# Shaping a minibinder against a toxin-activating lysine-acyltransferase

Our target, a toxin-activating lysine-acyltransferase from Rhodobacterales: MTSSDTPSQAQNPRFRAIRYATPEAALAQSVMLTLKAPAFANLRFGHWARILVGQVNRGQYLILLENDRPVGFGGWFLARERDAEAWLTEDRDIPVAPPEEADCAIVNAFLAPSREATQALRDAMLAEGRPYGTIYGKRVLADGRKRLVRLANSRRAR

Our starting point, an 82-residue minibinder: MTKEEKLKFAQEALDKHDELSPEYMRKVVDTIAKDMPPEYKNLIEKIKKALDDDSPEAQEEANQLSAILQAIYYWNLLREDN

Co-folded model of the target and the binder:
Amino acid sequence: MTSSDTPSQAQNPRFRAIRYATPEAALAQSVMLTLKAPAFANLRFGHWARILVGQVNRGQYLILLENDRPVGFGGWFLARERDAEAWLTEDRDIPVAPPEEADCAIVNAFLAPSREATQALRDAMLAEGRPYGTIYGKRVLADGRKRLVRLANSRRAR
Amino acid sequence: MTKEEKLKFAQEALDKHDELSPEYMRKVVDTIAKDMPPEYKNLIEKIKKALDDDSPEAQEEANQLSAILQAIYYWNLLREDN
């Protein structure tokens, strides 16, 4: 038997979703991850960089670690649902609402390198968003139109 | 520059990042450098050195590092106390 002499059940889980203590480090890491991600390759930097900056400033993001290495990033904003729908049709600035006014959360940055990483990041982000209402993602259709896509039902009764 | 002028500059630089010439990118970095704390000095010098190198690797490095610098600068402006 060539395994370790000590059980390793107490090791860190394969995936952890965290916020960094140092916001500047979170920005550097999230920018680097998104610059290398295929899903962001054709997006304008100014658009998604301002999204990342806003998410870090509000603390509404998670960096996904796999075996203690940063591999993914997810970010959201809180909104009133009516304003989120208008934002998609009118190409406005992101309609951030404070937690006490929000009735939904919108995931608007998501990258993960595998199906397993995707599930871990999704679960962590849904847990963050559930207290505020329905959790949406944004989908861009083949013709360029945008829609909100429900990712999880709300826990608004809380 | 006033804080409002700095914010406008930072937003415009971010919006134009994909279209920046090396000359414009150097101007953006020079402007940011005047207003950044000393711990960013090494990052700024690395960007400037990469901008002077015409290899594809150096051009990509300059693009990546300036993106990080611009994002940090913008974030600092949003949270700065006046």

Every structure and binding effect here was computed, and none should be taken as a laboratory finding.

Let's begin with the site, which was mostly helical. The target offered a nonpolar stretch of Leu27, Ala28, Val31, Met32 and Leu35, along with Phe45 and Val53. Its polar residues included Glu24, Arg44, Arg50 and Asn57. The binder laid helix 4 along the nonpolar stretch, while helix 1 and the following loop met the target's Arg44, Phe45 and Arg50.

A script chose the replacements, all in the binder. Each variant was built from, and compared with, the best design up to that point, which we'll call the working design.

## p.Asp15Tyr and p.Ala71Trp

Due to p.Asp15Tyr and p.Ala71Trp, the predicted interaction was severely undermined. The variant could not be placed reliably, so we have only the old contacts to go on. Asp15 had formed a salt bridge with the target's Arg50, and Ala71 had grazed its Leu27, Val31 and Val53. Lost charge, crowding by tryptophan, or both could have been responsible. We kept neither replacement.

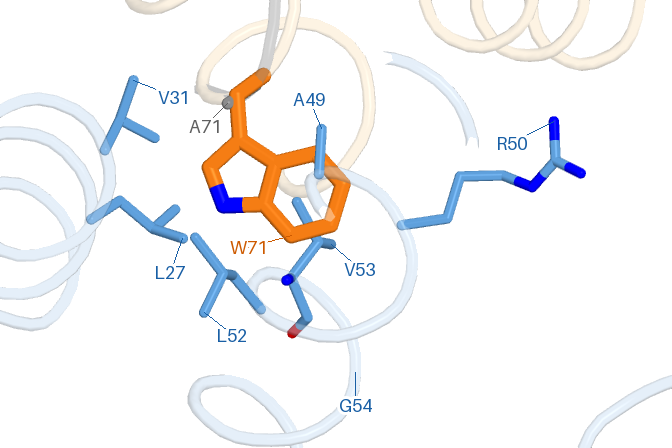
The p.Ala71Trp replacement overlaid on the earlier pose near Leu27, Val31 and Val53, with the old side chain gray, the new one orange and target residues blue. Only one of the repeated predictions is pictured each time, with dashes for its possible hydrogen bonds; the discussion ignores those that don't recur across predictions.

## p.Ala71Thr

After p.Ala71Thr, the binder was predicted to bind much more tightly. Where alanine had only brushed the target, threonine settled against its Val31, suggesting room for a small branched side chain. Elsewhere, binder Leu14 reached target Ala49, while binder Asp18 and Gln64 lost their packing with target Phe45 and Met32, respectively. This became the working design.

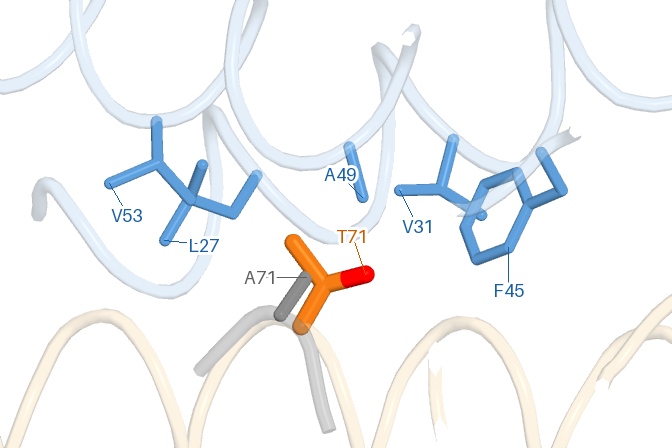
The p.Ala71Thr replacement among target Leu27, Val31, Phe45, Ala49 and Val53.

## p.Glu19Thr

Predicted binding, given p.Glu19Thr, dropped. From the binder's loop, Glu19 had made a salt bridge with the target's Arg44. Threonine, shorter and uncharged, held no lasting contact. Binder Gln64 regained target Met32, but that apparently could not make up for the charge pair, and Glu19 stayed.

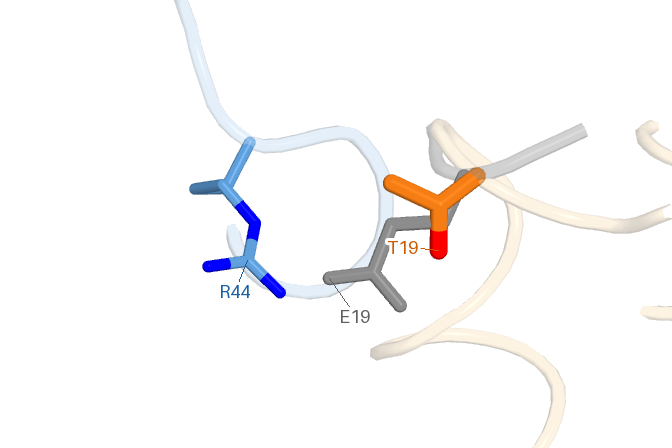
The p.Glu19Thr replacement beside target Arg44.

## p.Ala67Gly

Variant p.Ala67Gly was predicted to be affinity-lowering. The alanine in helix 4 had rested against the target's Leu35 and Phe45, whereas glycine merely skimmed Val31 and Phe45. Even a methyl group seemed to matter here, and glycine also tends to destabilize helices. Despite a new salt bridge from binder Asp18 to target Arg44, we kept alanine.

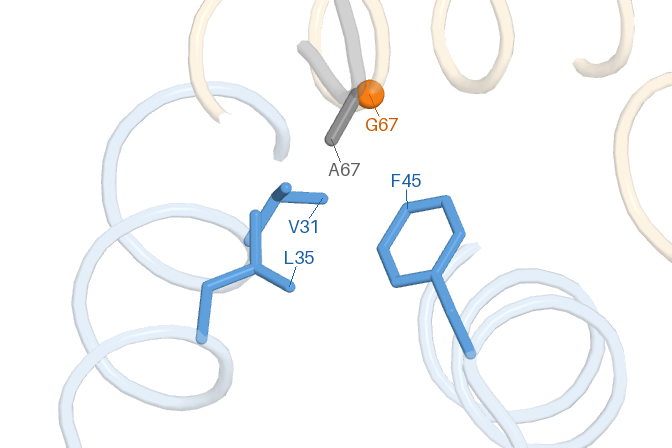
The p.Ala67Gly replacement with target Val31, Leu35 and Phe45.

## p.His17Trp and p.Tyr74His

Due to p.His17Trp and p.Tyr74His, the modelled interaction was greatly weakened. Tryptophan at 17 met the target's Phe45, just as histidine had. At 74, tyrosine had covered target Arg50 and Val53, but the smaller histidine reached only Arg50. Binder Asp18 also lost its hydrogen bond to the Phe45 backbone. We could not divide the blame, and neither replacement went forward.

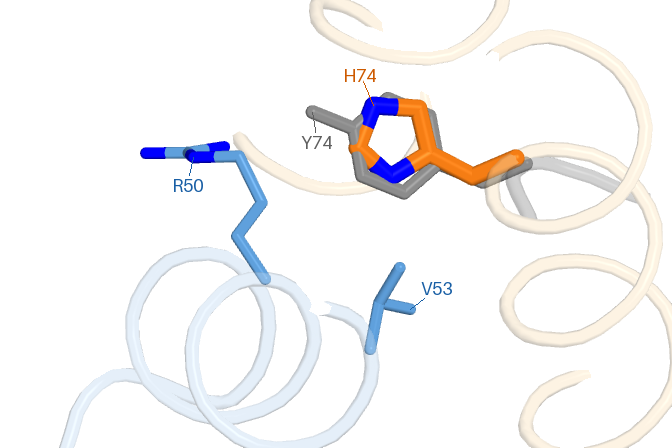
The p.Tyr74His replacement beside target Arg50 and Val53.

## p.Ile68Asp

After p.Ile68Asp, the binder was expected to bind far more loosely. Ile68 had sat against the target's Ala28, Val31 and Met32, and with aspartate no dependable arrangement of the complex emerged. Burying a carboxylate against nonpolar residues strips away its water without supplying a partner, which probably explains the result. Isoleucine remained.

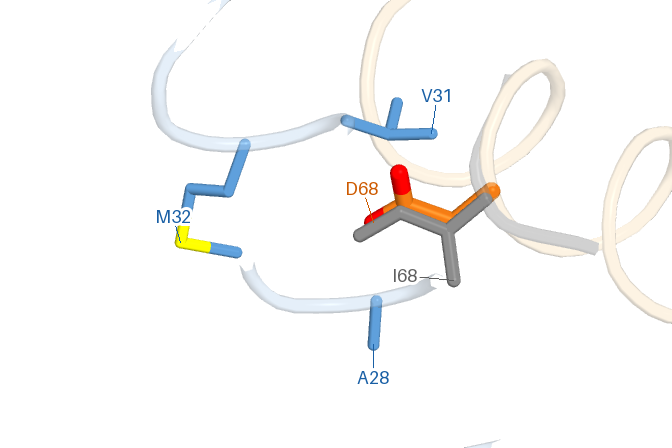
The p.Ile68Asp replacement overlaid on the earlier pose, with target Ala28, Val31 and Met32.

## p.Gln11Asn

Predicted binding, given p.Gln11Asn, rose. Glutamine in helix 1 had hardly reached the target's Arg50, but asparagine hydrogen-bonded to it through both side chain and backbone. The shorter amide presumably fitted better. Binder Asp18 also gained a salt bridge to target Arg44, and binder Trp75 a hydrogen bond to target Asn57, although binder Leu14 left target Ala49. We adopted this as the working design.

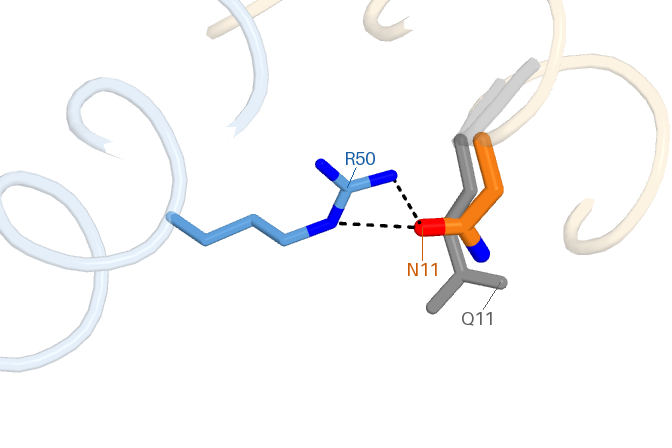
The p.Gln11Asn replacement next to target Arg50.

## p.Arg79Lys

Variant p.Arg79Lys was predicted to be affinity-preserving. Arg79, in helix 4, had no persistent partner on the target, while lysine formed a salt bridge with its Glu24. Why was there no gain? Perhaps a charge pair at the edge of an interface barely improves on contact with water. The working design kept arginine.

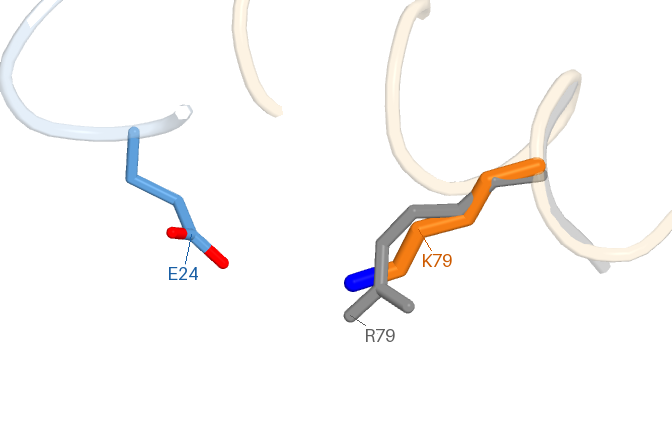
The p.Arg79Lys replacement near target Glu24.

## p.Ile68Leu

Due to p.Ile68Leu, the predicted interaction was undermined. In this working design, isoleucine contacted the target's Ala28 and Val31. Leucine added Met32, but binder Ile72, a helical turn away, lost target Leu27. Leucine branches farther from the backbone and may have shifted how the helix sat, so being nonpolar was apparently not enough. We set it aside.

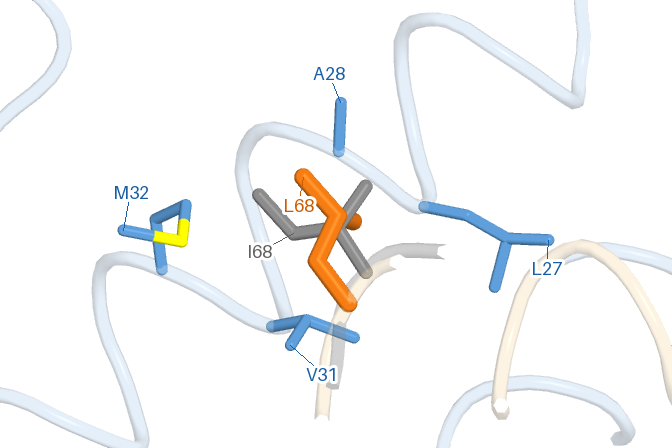
The p.Ile68Leu replacement among target Leu27, Ala28, Val31 and Met32.

## p.Ile68Val and p.Trp75Arg

After p.Ile68Val and p.Trp75Arg, the binder was predicted to bind more tightly. Valine, branched close to the backbone like isoleucine, contacted the target's Ala28, Val31 and Met32. Arginine preserved tryptophan's packing with target Pro23, Leu27 and Val53 and its hydrogen bond to Asn57, and it turned the Glu24 contact into a salt bridge. Binder Thr71 also reached target Leu27. Either replacement could have helped, and both entered the working design.

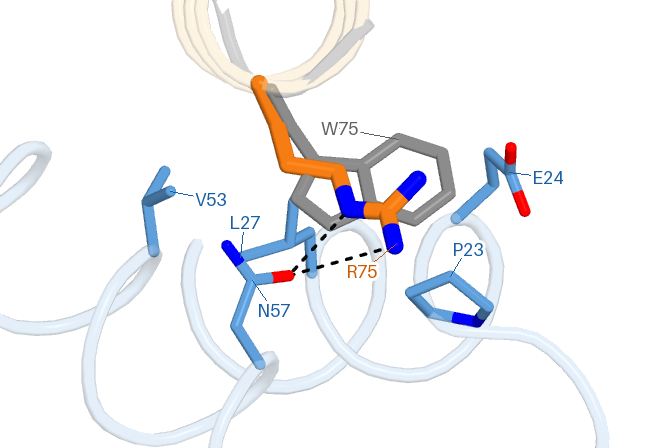
The p.Trp75Arg replacement with target Pro23, Glu24, Leu27, Val53 and Asn57.

## p.Asp18Tyr

Modelled binding, given p.Asp18Tyr, fell. Asp18, in the loop, had lain against the target's Arg44, paired with its charge and hydrogen-bonded to the Phe45 backbone. Tyrosine traded this for packing with target Leu35 and Phe45. The neighbors suffered too: binder Asp15 and Glu19 lost bonds to Arg44, and binder Asn11 lost its backbone bond to target Arg50. Aspartate seemed to organize this polar network, and it stayed.

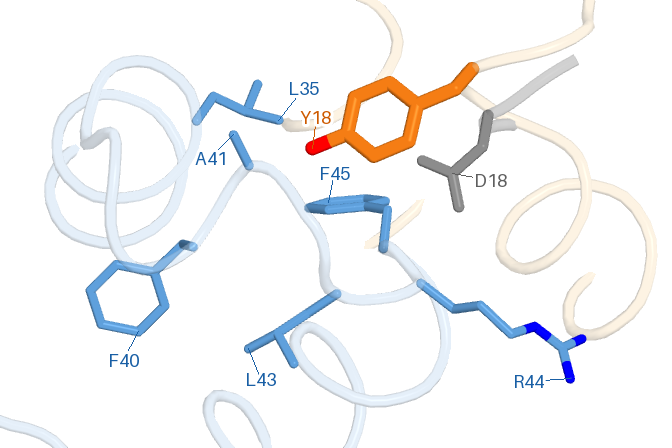
The p.Asp18Tyr replacement near target Leu35, Arg44 and Phe45.

## p.Ile72Arg and p.Tyr74Glu

The variant with p.Ile72Arg and p.Tyr74Glu was predicted to be strongly affinity-lowering, and its position on the target was uncertain. Ile72 had leaned on the target's Glu24 and Leu27, and Tyr74 on its Arg50 and Val53. Notice that each new charge had an opposite charge nearby. Those possible pairings apparently did not offset the loss of nonpolar surface, and we discarded both replacements.

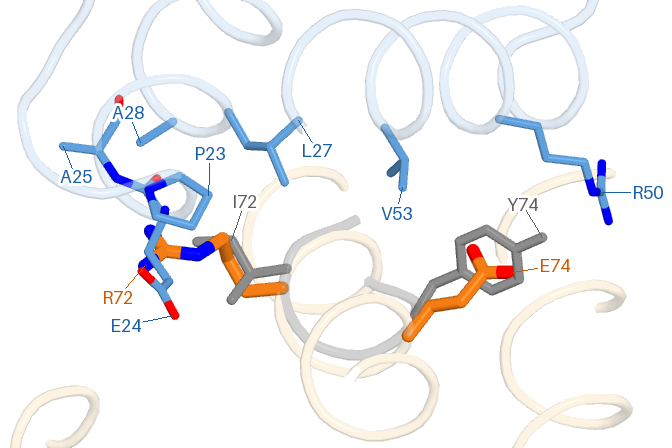
The p.Ile72Arg and p.Tyr74Glu replacements overlaid on the earlier pose, with target Glu24, Leu27, Arg50 and Val53.

## p.Tyr40Trp

Due to p.Tyr40Trp, the predicted interaction was essentially undisturbed. From helix 3, tyrosine had just grazed the target's Glu24, and the larger tryptophan pressed against it. Meanwhile, binder Arg75 lost its salt bridge to that same glutamate. The gain and loss may have cancelled, and Tyr40 remained.

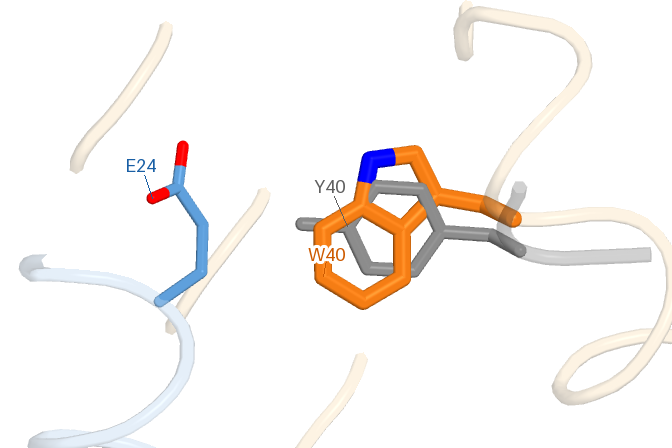
The p.Tyr40Trp replacement beside target Glu24.

## p.Asp18Thr and p.Ala67Ser

After p.Asp18Thr and p.Ala67Ser, the binder was expected to bind more loosely. Serine maintained alanine's contact with the target's Phe45. Threonine only brushed Phe45, giving up aspartate's hydrogen bond there and its salt bridge to target Arg44, and binder Glu19 lost its bridge as well. This echoed p.Asp18Tyr, though serine may have contributed. Neither was kept.

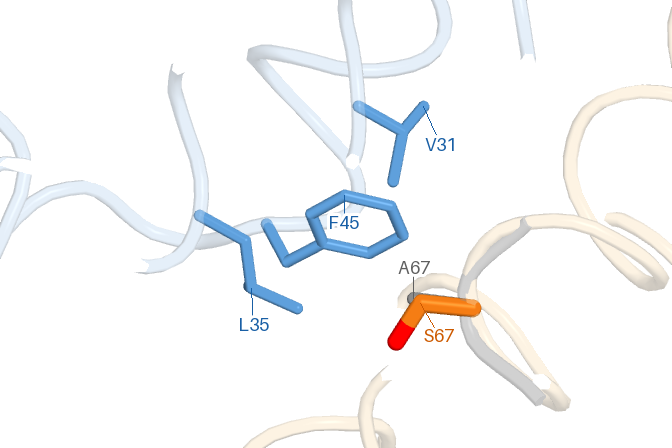
The p.Ala67Ser replacement with target Val31, Leu35 and Phe45.

## p.Leu78Lys

Predicted binding, given p.Leu78Lys, stayed about level. Leu78, late in helix 4, had only a glancing contact with the target's Val53, and lysine made no stable one. There was probably little to lose at this peripheral position. The working design was unchanged.

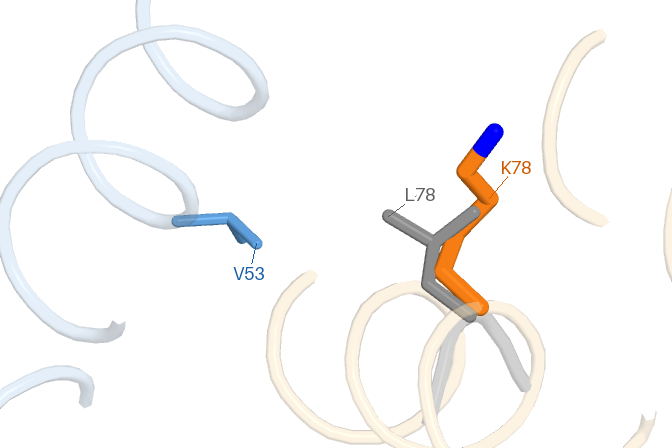
The p.Leu78Lys replacement near target Val53.

## p.Gln64His

Variant p.Gln64His came out as affinity-preserving in the predictions. Glutamine in helix 4 had lain against the target's Met32 and Leu35. Histidine held both and added Lys36, while binder Leu14 regained target Ala49. The contacts don't explain why these additions brought no clear benefit. We stayed with glutamine.

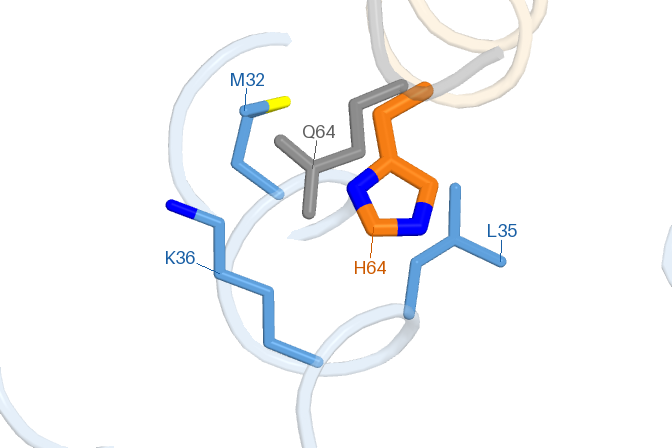
The p.Gln64His replacement with target Met32, Leu35 and Lys36.

## p.Asn11Trp and p.Glu19Tyr

Due to p.Asn11Trp and p.Glu19Tyr, the computed interaction was badly undermined. Tryptophan lay against the target's Arg50 without asparagine's hydrogen bonds, and tyrosine found no steady partner in place of glutamate's salt bridge to target Arg44. Binder Tyr74 also slipped off target Val53. Aromatic rings seemed poor substitutes for these polar partners, though their separate costs were unknown. We dropped both.

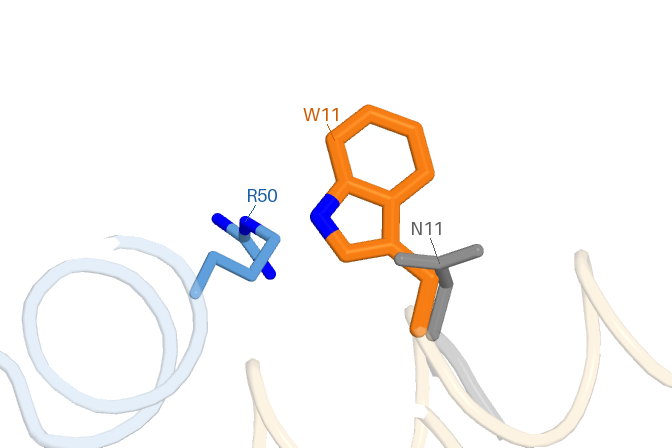
The p.Asn11Trp replacement next to target Arg50.

## p.Asp18Val and p.Tyr74Glu

After p.Asp18Val and p.Tyr74Glu, the binder was predicted to bind much more loosely, with no trustworthy placement on the target. Valine's side chain could not reproduce aspartate's bonds to the target's Arg44 and Phe45 backbone, and glutamate lacked the ring that had covered target Arg50 and Val53. Both losses plausibly mattered, and neither replacement was retained.

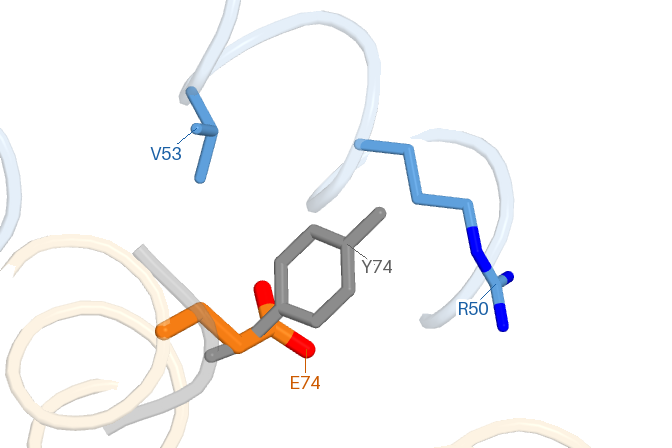
The p.Tyr74Glu replacement overlaid on the earlier pose, with target Arg50 and Val53.

## The resulting design and what the target favors

The best design overall carried p.Gln11Asn, p.Ile68Val, p.Ala71Thr and p.Trp75Arg. It was predicted to bind far better than the starting design, with a confidently modelled interface.

Here is its sequence: MTKEEKLKFANEALDKHDELSPEYMRKVVDTIAKDMPPEYKNLIEKIKKALDDDSPEAQEEANQLSAVLQTIYYRNLLREDN

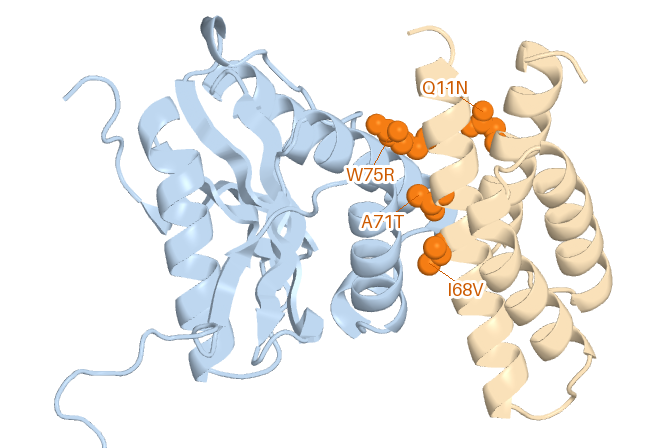
The whole final complex, with the target pale blue, the binder pale orange and side chains that differ from the start as orange spheres.

So what should we take away? Along the target's nonpolar stretch and Phe45, the predictions favored compact, closely fitting side chains on helix 4: alanine at 67, valine or isoleucine at 68, and threonine at 71. They argued against glycine at 67, and against aspartate or even leucine at 68.

Around the target's Arg44 and Arg50, they favored polar partners: asparagine at binder position 11, aspartate at 18 and glutamate at 19. Binder Asp15 belonged to the same network, with Leu14 and His17 against target Phe45. Every variant that put an aromatic ring in place of one of those asparagine or acidic residues fared worse.

Binder Ile72 and Tyr74 looked worth preserving, and arginine at 75 suited the mixed surface around target Glu24, Leu27 and Asn57, although these positions were only ever changed alongside another. The replacements tried at binder positions 40, 64, 78 and 79 made little difference. Overall, the predictions favored a snug helix that keeps charge off the nonpolar patch, with hydrogen bonds and acidic side chains facing the target's arginines.